# A minibinder against a PaaI family thioesterase

The target was a PaaI family thioesterase from Thermodesulfobacteriota.

Target sequence: MTAKLALPEPVLEAIAAEDLDALRTALEGSPLAQALGIAYESLEPGRARARLPAGDLLPNFLGFAHTGALFALAEQVMAAAANTLGFVGLPLNCEIHFVKGADPSQDTVASAHVVDTQGRIARVVVEVKQGDAEILRVTEMVFLRTPQA

Starting binder sequence: DEEDFSADQFKSILASFVAQWPIDGFTLEDLREFLLDLFELFSGKSSLFDEYAEILKDYIKSDEFKDALGDEDEEAVEDVFDEVIEELEARR

Structure prediction before any mutation:
């Protein structure tokens, strides 16, 4: 049995305060966002948009941007969309549609929004693009958990 | 893009929530709310109340359920499932 993990305190505080500026700072401060250079461009109730900059760490063996990095970007905005509503989003399931390979020398933008809720269960849709080109699309179901310190 | 609500998806989502229970510190009230919402989501968009109710009943008898709970109070969690099933039957 693994030890119980605690959620990062700055993110929990920002969510509980419903302070979108503080939330952006906390989300960008996470180790994964720092390592990939992910920056949030907008946060609004039920919506988030972020950018993954072009970078030397992105190419896979075939020269395309690593799909794991693209999903990390998508997951960041999916989680953030739930966070803007005052909740921690627990992922329940996820469907990914891969549209085309991505160019690691271009920035990638992901936009997420909550499309539907049933009580504490929400569906979040993410569109991942390079310029006008759709790269992948994600639909996730999340449980909206109340933040606890 | 098309929504697809199936018994397999219902089972998967149910199992995912319960498996995360010991890690994330969910309360019994969180479980109750999750079960009611999940059931309403699937039964409100699918044809078969009895199918989803049976999935809940079978799940709490399964080795998967016991393994997911680990050291948690299995009986208390089972009581929440039973209470939710009774509530849903009453709403039927």
């Amino acid at each position: 049995m693994t030890a119980k993990l605690a959620l990062p305190e700055p993110v929990l505080e920002a969510i509980a305060a419903e302070d979108l500026d503080a939330l952006r700072t906390a989300l960008e401060g996470s180790p994964l966002a720092q390592a990939l250079g992910i920056a949030y461009e907008s946060l609004e109730p039920g919506r988030a948009r972020a950018r993954l900059p072009a970078g030397d760490l992105l190419p896979n063996f075939l020269g395309f941007a690593h799909t794991g990095a693209l999903f990390a970007l998508a997951e960041q905005v999916m989680a953030a969309a739930a966070n803007t509503l005052g909740f921690v989003g627990l992922p329940l399931n996820c469907e990914i549609h891969f549209v085309k390979g991505a160019d690691p020398s271009q920035d990638t933008v992901a936009s997420a929004h909550v499309v539907d809720t049933q009580g504490r269960i929400a569906r979040v849709v993410v569109e991942v693009k390079q310029g006008d080109a759709e790269i992948l699309r994600v639909t996730e179901m999340v449980f909206l958990r109340t933040p606890q310190a | 893009d098309e929504e697809d609500f199936s018994a397999d998806q219902f089972k998967s989502i149910l199992a995912s929530f319960v498996a995360q229970w010991p890690i994330d510190g969910f309360t019994l009230e969180d479980l109750r709310e999750f079960l009611l919402d999940l059931f309403e989501l699937f039964s409100g968009k699918s044809s078969l109340f009895d199918e989803y109710a049976e999935i809940l009943k079978d799940y709490i008898k399964s080795d998967e359920f016991k393994d997911a709970l680990g050291d948690e109070d299995e009986e208390a969690v089972e009581d929440v499932f039973d209470e939710v099933i009774e509530e849903l039957e009453a709403r039927r």

All structures and effects on binding described here were computed, and none was tested by experiment.

## Acidic side chains near target residues 118 to 123

The first trial changed Asp37 to Glu in the binder's second helix, and the variant ranked lower than the starting design. Aspartate had rested against target Gly119 and Ile121 and hydrogen-bonded to the backbone of Arg120. Glutamate kept that packing but bonded to target Gln118 instead, which suggests that its extra methylene carried the carboxylate past a better partner.

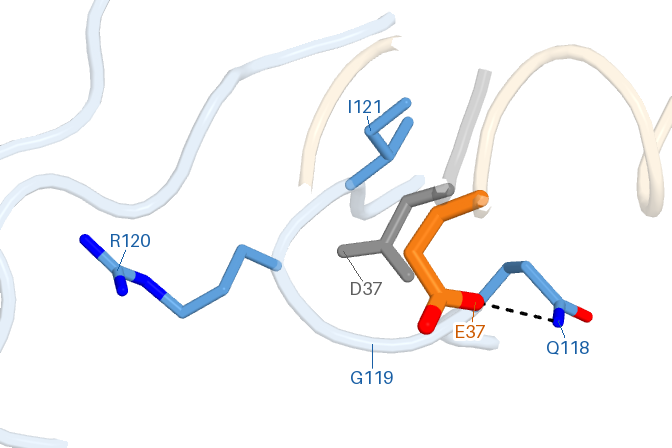
Asp37 to Glu, with the old side chain in gray, the new one in orange and target Gln118, Gly119, Arg120 and Ile121 in blue. These views use one predicted model apiece and draw its polar contacts as dashes; the description keeps to bonds found in a majority of the models.

Trial 2, Glu3 to Asp in the binder's opening loop, left the ranking about the same. The shorter side chain gave up a salt bridge with target Arg123 and found no lasting replacement, so that ion pair probably contributed little. The starting design remained the running best.

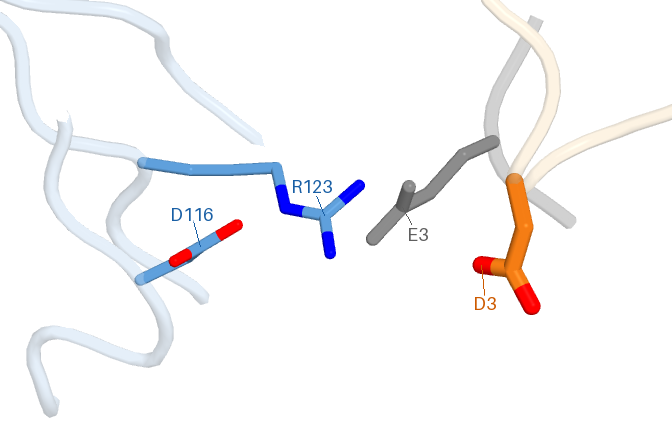
Glu3 to Asp, shown with target Asp116 and Arg123.

## The strand surface around target Leu92 and Phe143

Trial 3 combined Ile13 to Val in the first helix, Phe26 to Tyr in the following loop and Phe34 to Tyr in the second helix. Together they were predicted to destabilize the complex. The binder shifted on the target, although Val13 still met target Leu92, Asn93 and Met141. Tyr26 left target Leu90 and Arg145 for Phe143 and the backbone of Thr146, while Tyr34 lost target Leu92. No single change could be blamed.

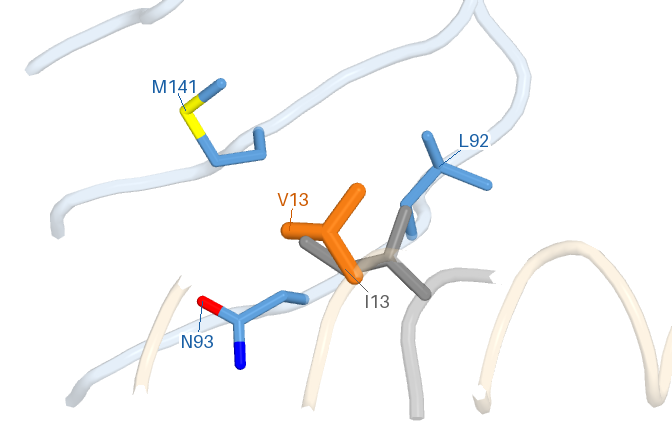
Ile13 to Val beside target Leu92, Asn93 and Met141.

In trial 4, Glu3 to Asp, Gln20 to Met and Phe34 to Tyr ranked far lower, and the binder could not be placed reliably on the target. In the first helix, Gln20 had touched target Leu90 and hydrogen-bonded to the backbone of Pro91, a role for which methionine lacks the amide. That loss, or a hydroxyl in the nonpolar surroundings of binder position 34, may have contributed.

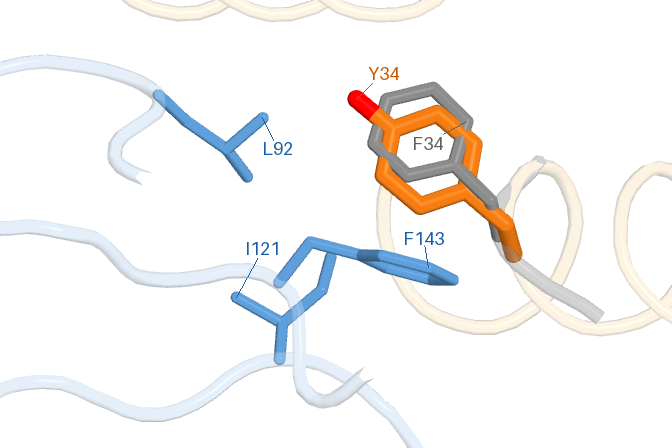
Phe34 to Tyr, shown with target Leu92, Ile121 and Phe143.

Phe34 to Leu, made alone in trial 5, was predicted to destabilize the complex. Leucine reached the same target residues as the ring had: Leu92, Ile121 and Phe143. In the binder's first helix, however, Ser16 and Gln20 lost their hydrogen bonds to the target backbone, and Phe17 parted from target Leu92. The larger ring apparently helped to seat the neighboring helix.

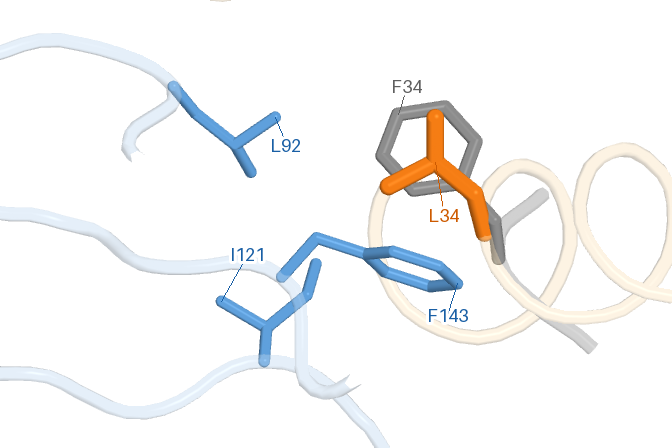
Phe34 to Leu among target Leu92, Ile121 and Phe143.

Trial 6 isolated Ile13 to Val, with no appreciable effect on predicted stability. Valine preserved the packing against target Leu92, Asn93 and Met141, so a smaller beta-branched side chain seemed sufficient. This pointed to one or both tyrosines as the likelier problem in trial 3. The valine was not carried forward.

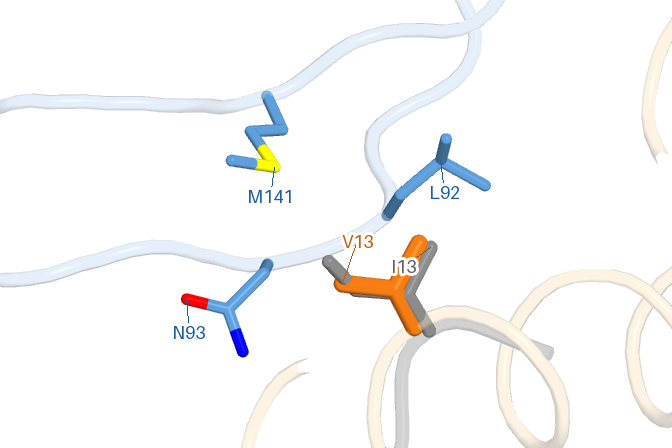
Ile13 to Val with target Leu92, Asn93 and Met141.

## Around target Arg120

The change in trial 7, Asp30 to Ser in the second helix, ranked lower. Aspartate had formed a salt bridge with target Arg120 and leaned on Phe143, whereas serine made no persistent contact with the target. A short, neutral side chain probably offered neither the charge nor the reach suited to this site.

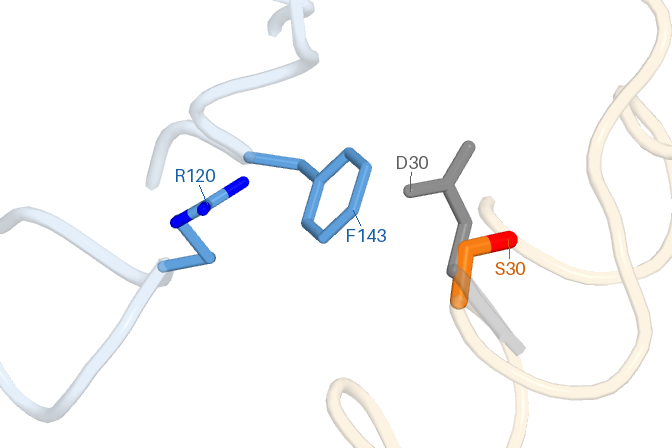
Asp30 to Ser near target Arg120 and Phe143.

Trial 8 brought together Phe26 to Val, Asp30 to Lys and Asp37 to Val, and was predicted to destabilize the complex greatly. No dependable binding arrangement emerged, so only the old contacts offered clues. The changes removed a ring from target Leu90 and Arg145, reversed a charge facing Arg120 and eliminated a side-chain hydrogen bond to that arginine's backbone. Any of these could have mattered, and the starting design stayed the running best.

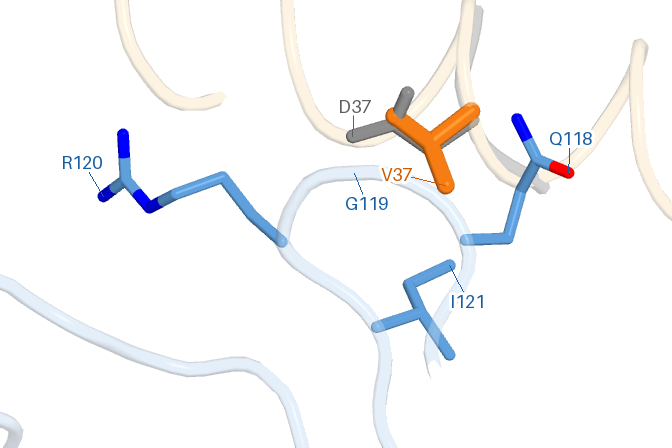
Asp37 to Val, with the variant laid onto the earlier design's pose beside target Gln118, Gly119, Arg120 and Ile121.

## The target's N-terminal segment and the nearby strands

Trial 9 changed Pro22 to Gly near the end of the first helix, which was predicted to stabilize the complex. Proline had only grazed target Lys4, but glycine formed a main-chain hydrogen bond with the backbone of target Leu5. Binder Ile23 also gained packing against target Leu7 and Leu90, as did binder Ser16 against Leu92. Glycine has the amide hydrogen that proline lacks and far more freedom to turn, either of which may have let the chains pair. This variant became the running best.

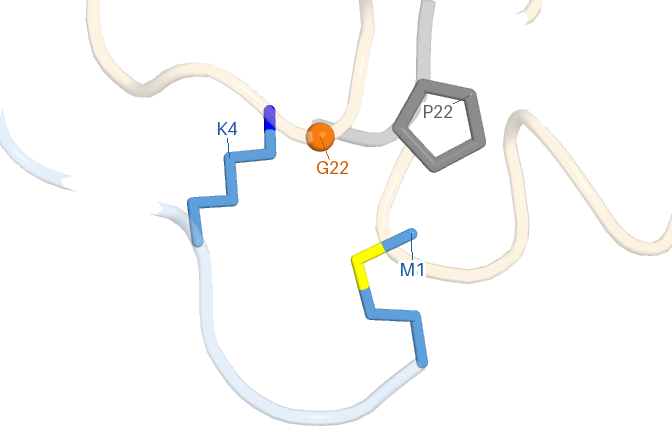
Pro22 to Gly, shown with target Met1 and Lys4.

The loop changes of trial 10, Phe26 to Leu, Asp71 to Gln and Glu72 to Phe, ranked lower than the new running best. Phe26 had spanned target Leu90, Phe143 and Arg145, of which leucine retained only Arg145. Binder Asp71 had little contact to lose, but replacing Glu72 removed a salt bridge with target Lys4. Backbone pairing with target Leu5 also disappeared. The cost may have come from poorer packing, a looser hold on the target's N-terminal segment, or both.

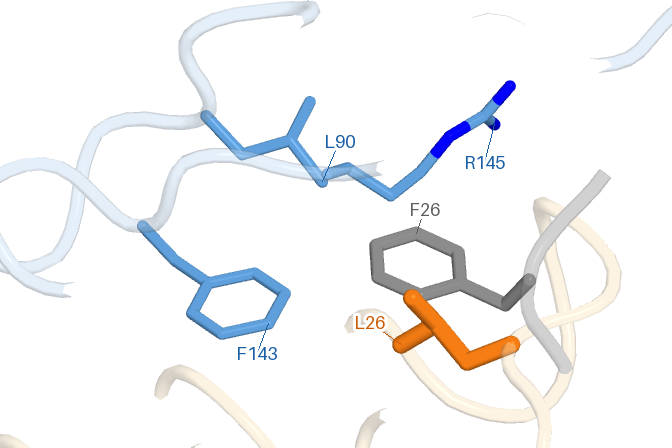
Phe26 to Leu beside target Leu90, Phe143 and Arg145.

With Phe34 to Ile alone, trial 11 ranked far lower. Phenylalanine had covered target Leu92, Ile121 and Phe143, while the variant had no trustworthy placement from which to read contacts. Taken with the leucine result, this suggested that hydrophobicity was not enough here, and that a side chain branching close to the backbone was an especially poor substitute for the flat ring.

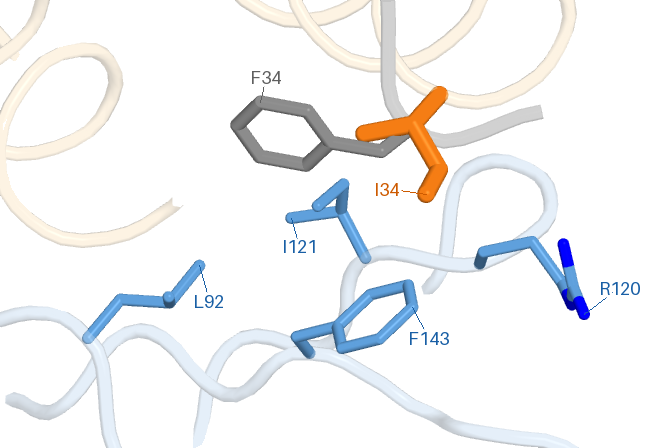
Phe34 to Ile, shown with target Leu92, Arg120, Ile121 and Phe143.

Trial 12 joined Gln9 to Asn in the first helix and Gly25 to Ala in the loop with Phe34 to Leu. The set was predicted to destabilize the complex. Binder position 9 hardly engaged the target in either form, and Ala25 gained contacts with target Leu5 and Arg145. The binder moved, however: Leu34 held only target Phe143, Ile13 lost target Met141 and Ser16 lost target Leu92. This resembled the disturbance in trial 5, though the other changes may have shared in it.

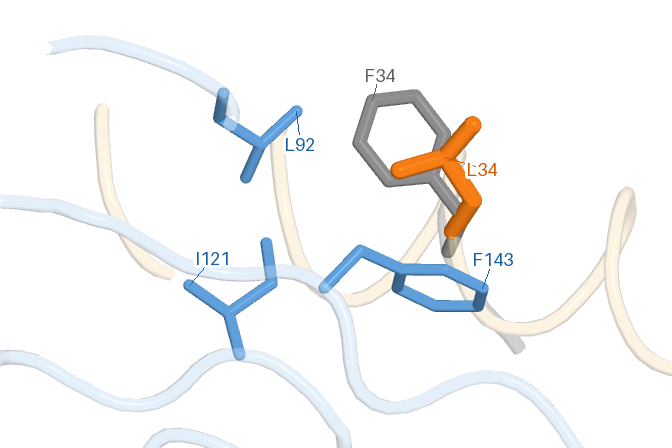
Phe34 to Leu with target Leu92, Ile121 and Phe143.

## The surface near target Ile121 and Met141

In trial 13, Asp24 to Tyr, Leu41 to Tyr and Asp58 to Asn ranked higher. In the second helix, Leu41 had touched only target Gln118. Tyr41 lay across target Asp116, Gln118, Ile121, Arg123 and Met141 and hydrogen-bonded to Asp116, a mixed surface that plausibly suited a ring with a polar tip.

At the end of the first helix, Tyr24 packed against target Leu90 and kept the backbone hydrogen bond to target Arg145, while the pairing with target Leu5 passed to binder Ile23. Position 58, in the third helix, had no regular target partner before or after. Tyr41 showed the most conspicuous gain in contact, but its share of the benefit was not isolated. All three changes joined Gly22 in the running best.

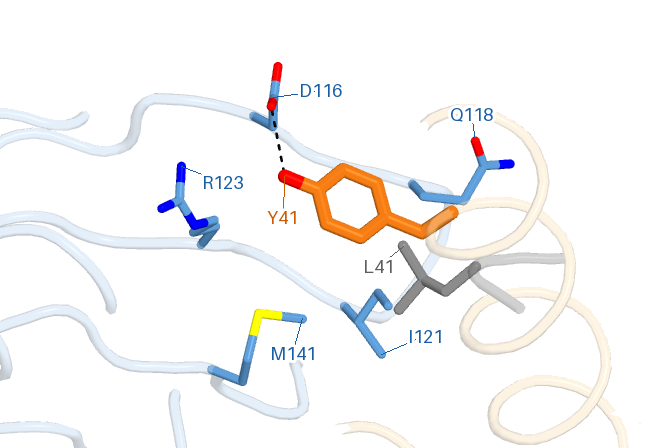
Leu41 to Tyr beside target Asp116, Gln118, Ile121, Arg123 and Met141.

Ile13 to Met, in trial 14, was predicted to destabilize the complex severely. Methionine still reached target Leu92 and Met141 but no longer Asn93. Binder Ser12 also lost its hydrogen bond to that asparagine, and binder Phe17 came away from target Leu92. Since valine had been tolerated, the site seemed to prefer a compact, branched side chain, although the contacts only partly explained so large a drop.

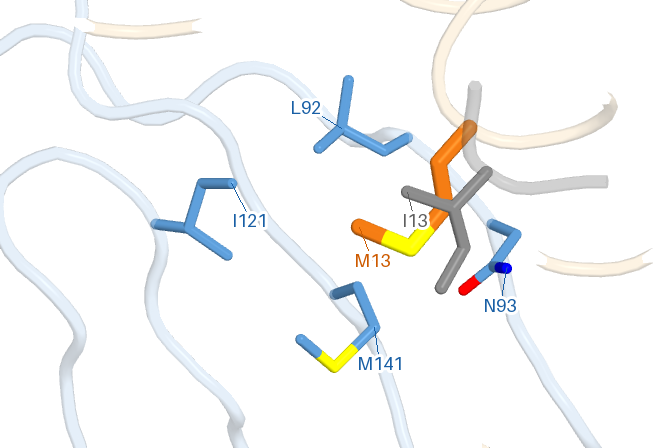
Ile13 to Met near target Leu92, Asn93, Ile121 and Met141.

Trial 15 made the changes Ile23 to Val, Asp37 to Ser and Glu74 to Gln, and ranked about level with the running best. Val23 kept the backbone pairing with target Leu5, and position 74 in the fifth helix remained without a firm contact. Ser37 preserved the hydrogen bond to the backbone of target Arg120 and added one to that of Gln118, while binder Glu33 lost its salt bridge with Arg120. Short reach and hydrogen bonding may therefore have mattered more than charge at position 37. None of these changes was kept.

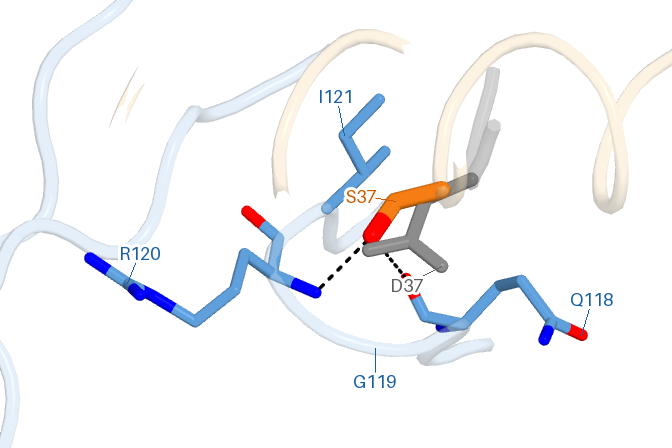
Asp37 to Ser beside target Gln118, Gly119, Arg120 and Ile121.

## The margins of the interface

Predicted stability was essentially unaltered by trial 16, Leu36 to Ile in the second helix. Neither side chain engaged the target consistently, which probably explained the tolerance. Nearby, binder Glu40 traded packing against target Gln118 for a hydrogen bond to it. The running best retained its leucine.

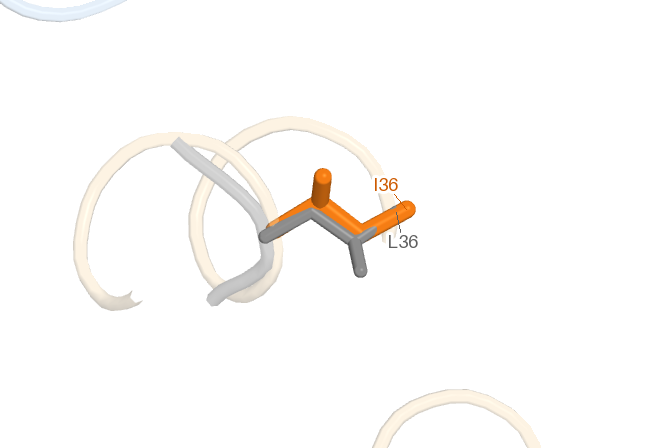
Leu36 to Ile, with no target residue close enough to be drawn.

Trial 17 changed Phe5 to Arg in the binder's opening loop and ranked lower. The ring had merely brushed target Arg123, whereas arginine formed a salt bridge with target Asp116. At the same time, binder Asp37 and Tyr41 both lost their packing against target Ile121. The new ion pair seems to have been a poor exchange for the fit of the second helix.

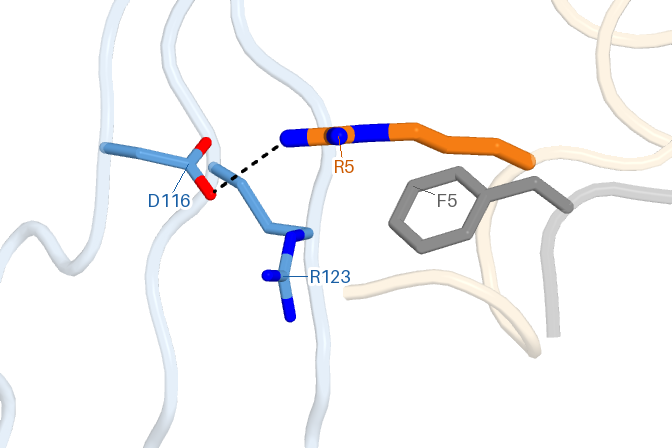
Phe5 to Arg near target Asp116 and Arg123.

Gly22 to Ala, Ile23 to Tyr and Glu33 to Met, combined in trial 18, were predicted to destabilize the complex. Ala22 only skimmed target Lys4, and Tyr23 rested against target Leu5 without the earlier backbone hydrogen bond. In the second helix, Met33 could not replace the salt bridge with target Arg120. Losing these polar links probably outweighed the new packing, but the individual effects could not be separated.

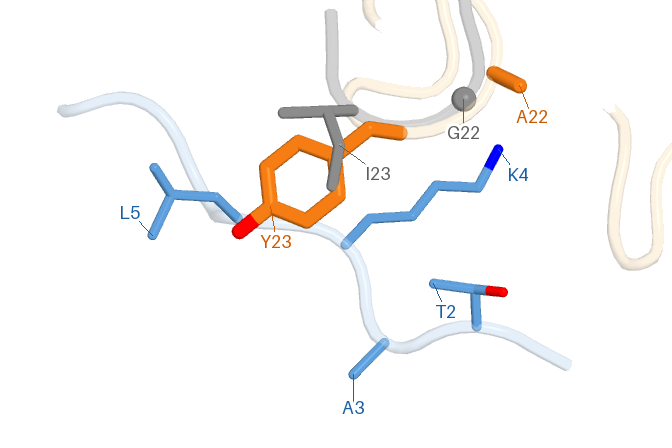
Ile23 to Tyr and Gly22 to Ala, shown with target Thr2, Ala3, Lys4 and Leu5.

## The interface as a whole

The best design overall came from trial 13. It carried Pro22 to Gly, Asp24 to Tyr, Leu41 to Tyr and Asp58 to Asn, ranked far higher than the starting design, and had a confidently predicted interface.

Final binder sequence: DEEDFSADQFKSILASFVAQWGIYGFTLEDLREFLLDLFEYFSGKSSLFDEYAEILKNYIKSDEFKDALGDEDEEAVEDVFDEVIEELEARR

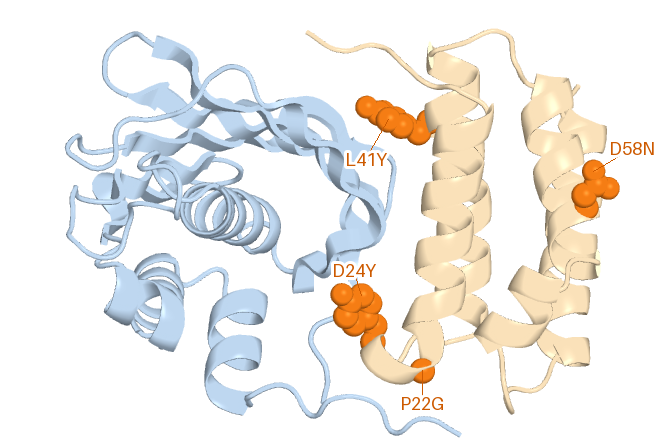
The whole final complex, with the target in pale blue, the binder in pale orange and the side chains that differ from the start as orange spheres.

The predictions favored a closely fitted nonpolar center over target Leu90, Leu92, Ile121, Met141 and Phe143. The binder supplied it through phenylalanines at positions 17, 26 and 34, leucine at 38, and isoleucine or valine at 13. Around target Arg120, they favored aspartate at binder position 30 and a short hydrogen-bonding side chain at 37, with less certain support for glutamate at 33.

At the edges, the predictions favored glycine at binder position 22, with nearby backbone free to pair with target Leu5. Tyrosines at 24 and 41 were favored as part of one set of changes, the first covering target Leu90 and the second reaching target Asp116, which also formed a salt bridge with binder Lys45. The changes to avoid, on these estimates, were leucine or isoleucine at 34, methionine at 13, serine at 30, glutamate at 37 and arginine at 5. Sets that replaced Phe26 or put tyrosine at 34 also ranked lower, and new contacts at the rim generally did not make up for a disturbed center.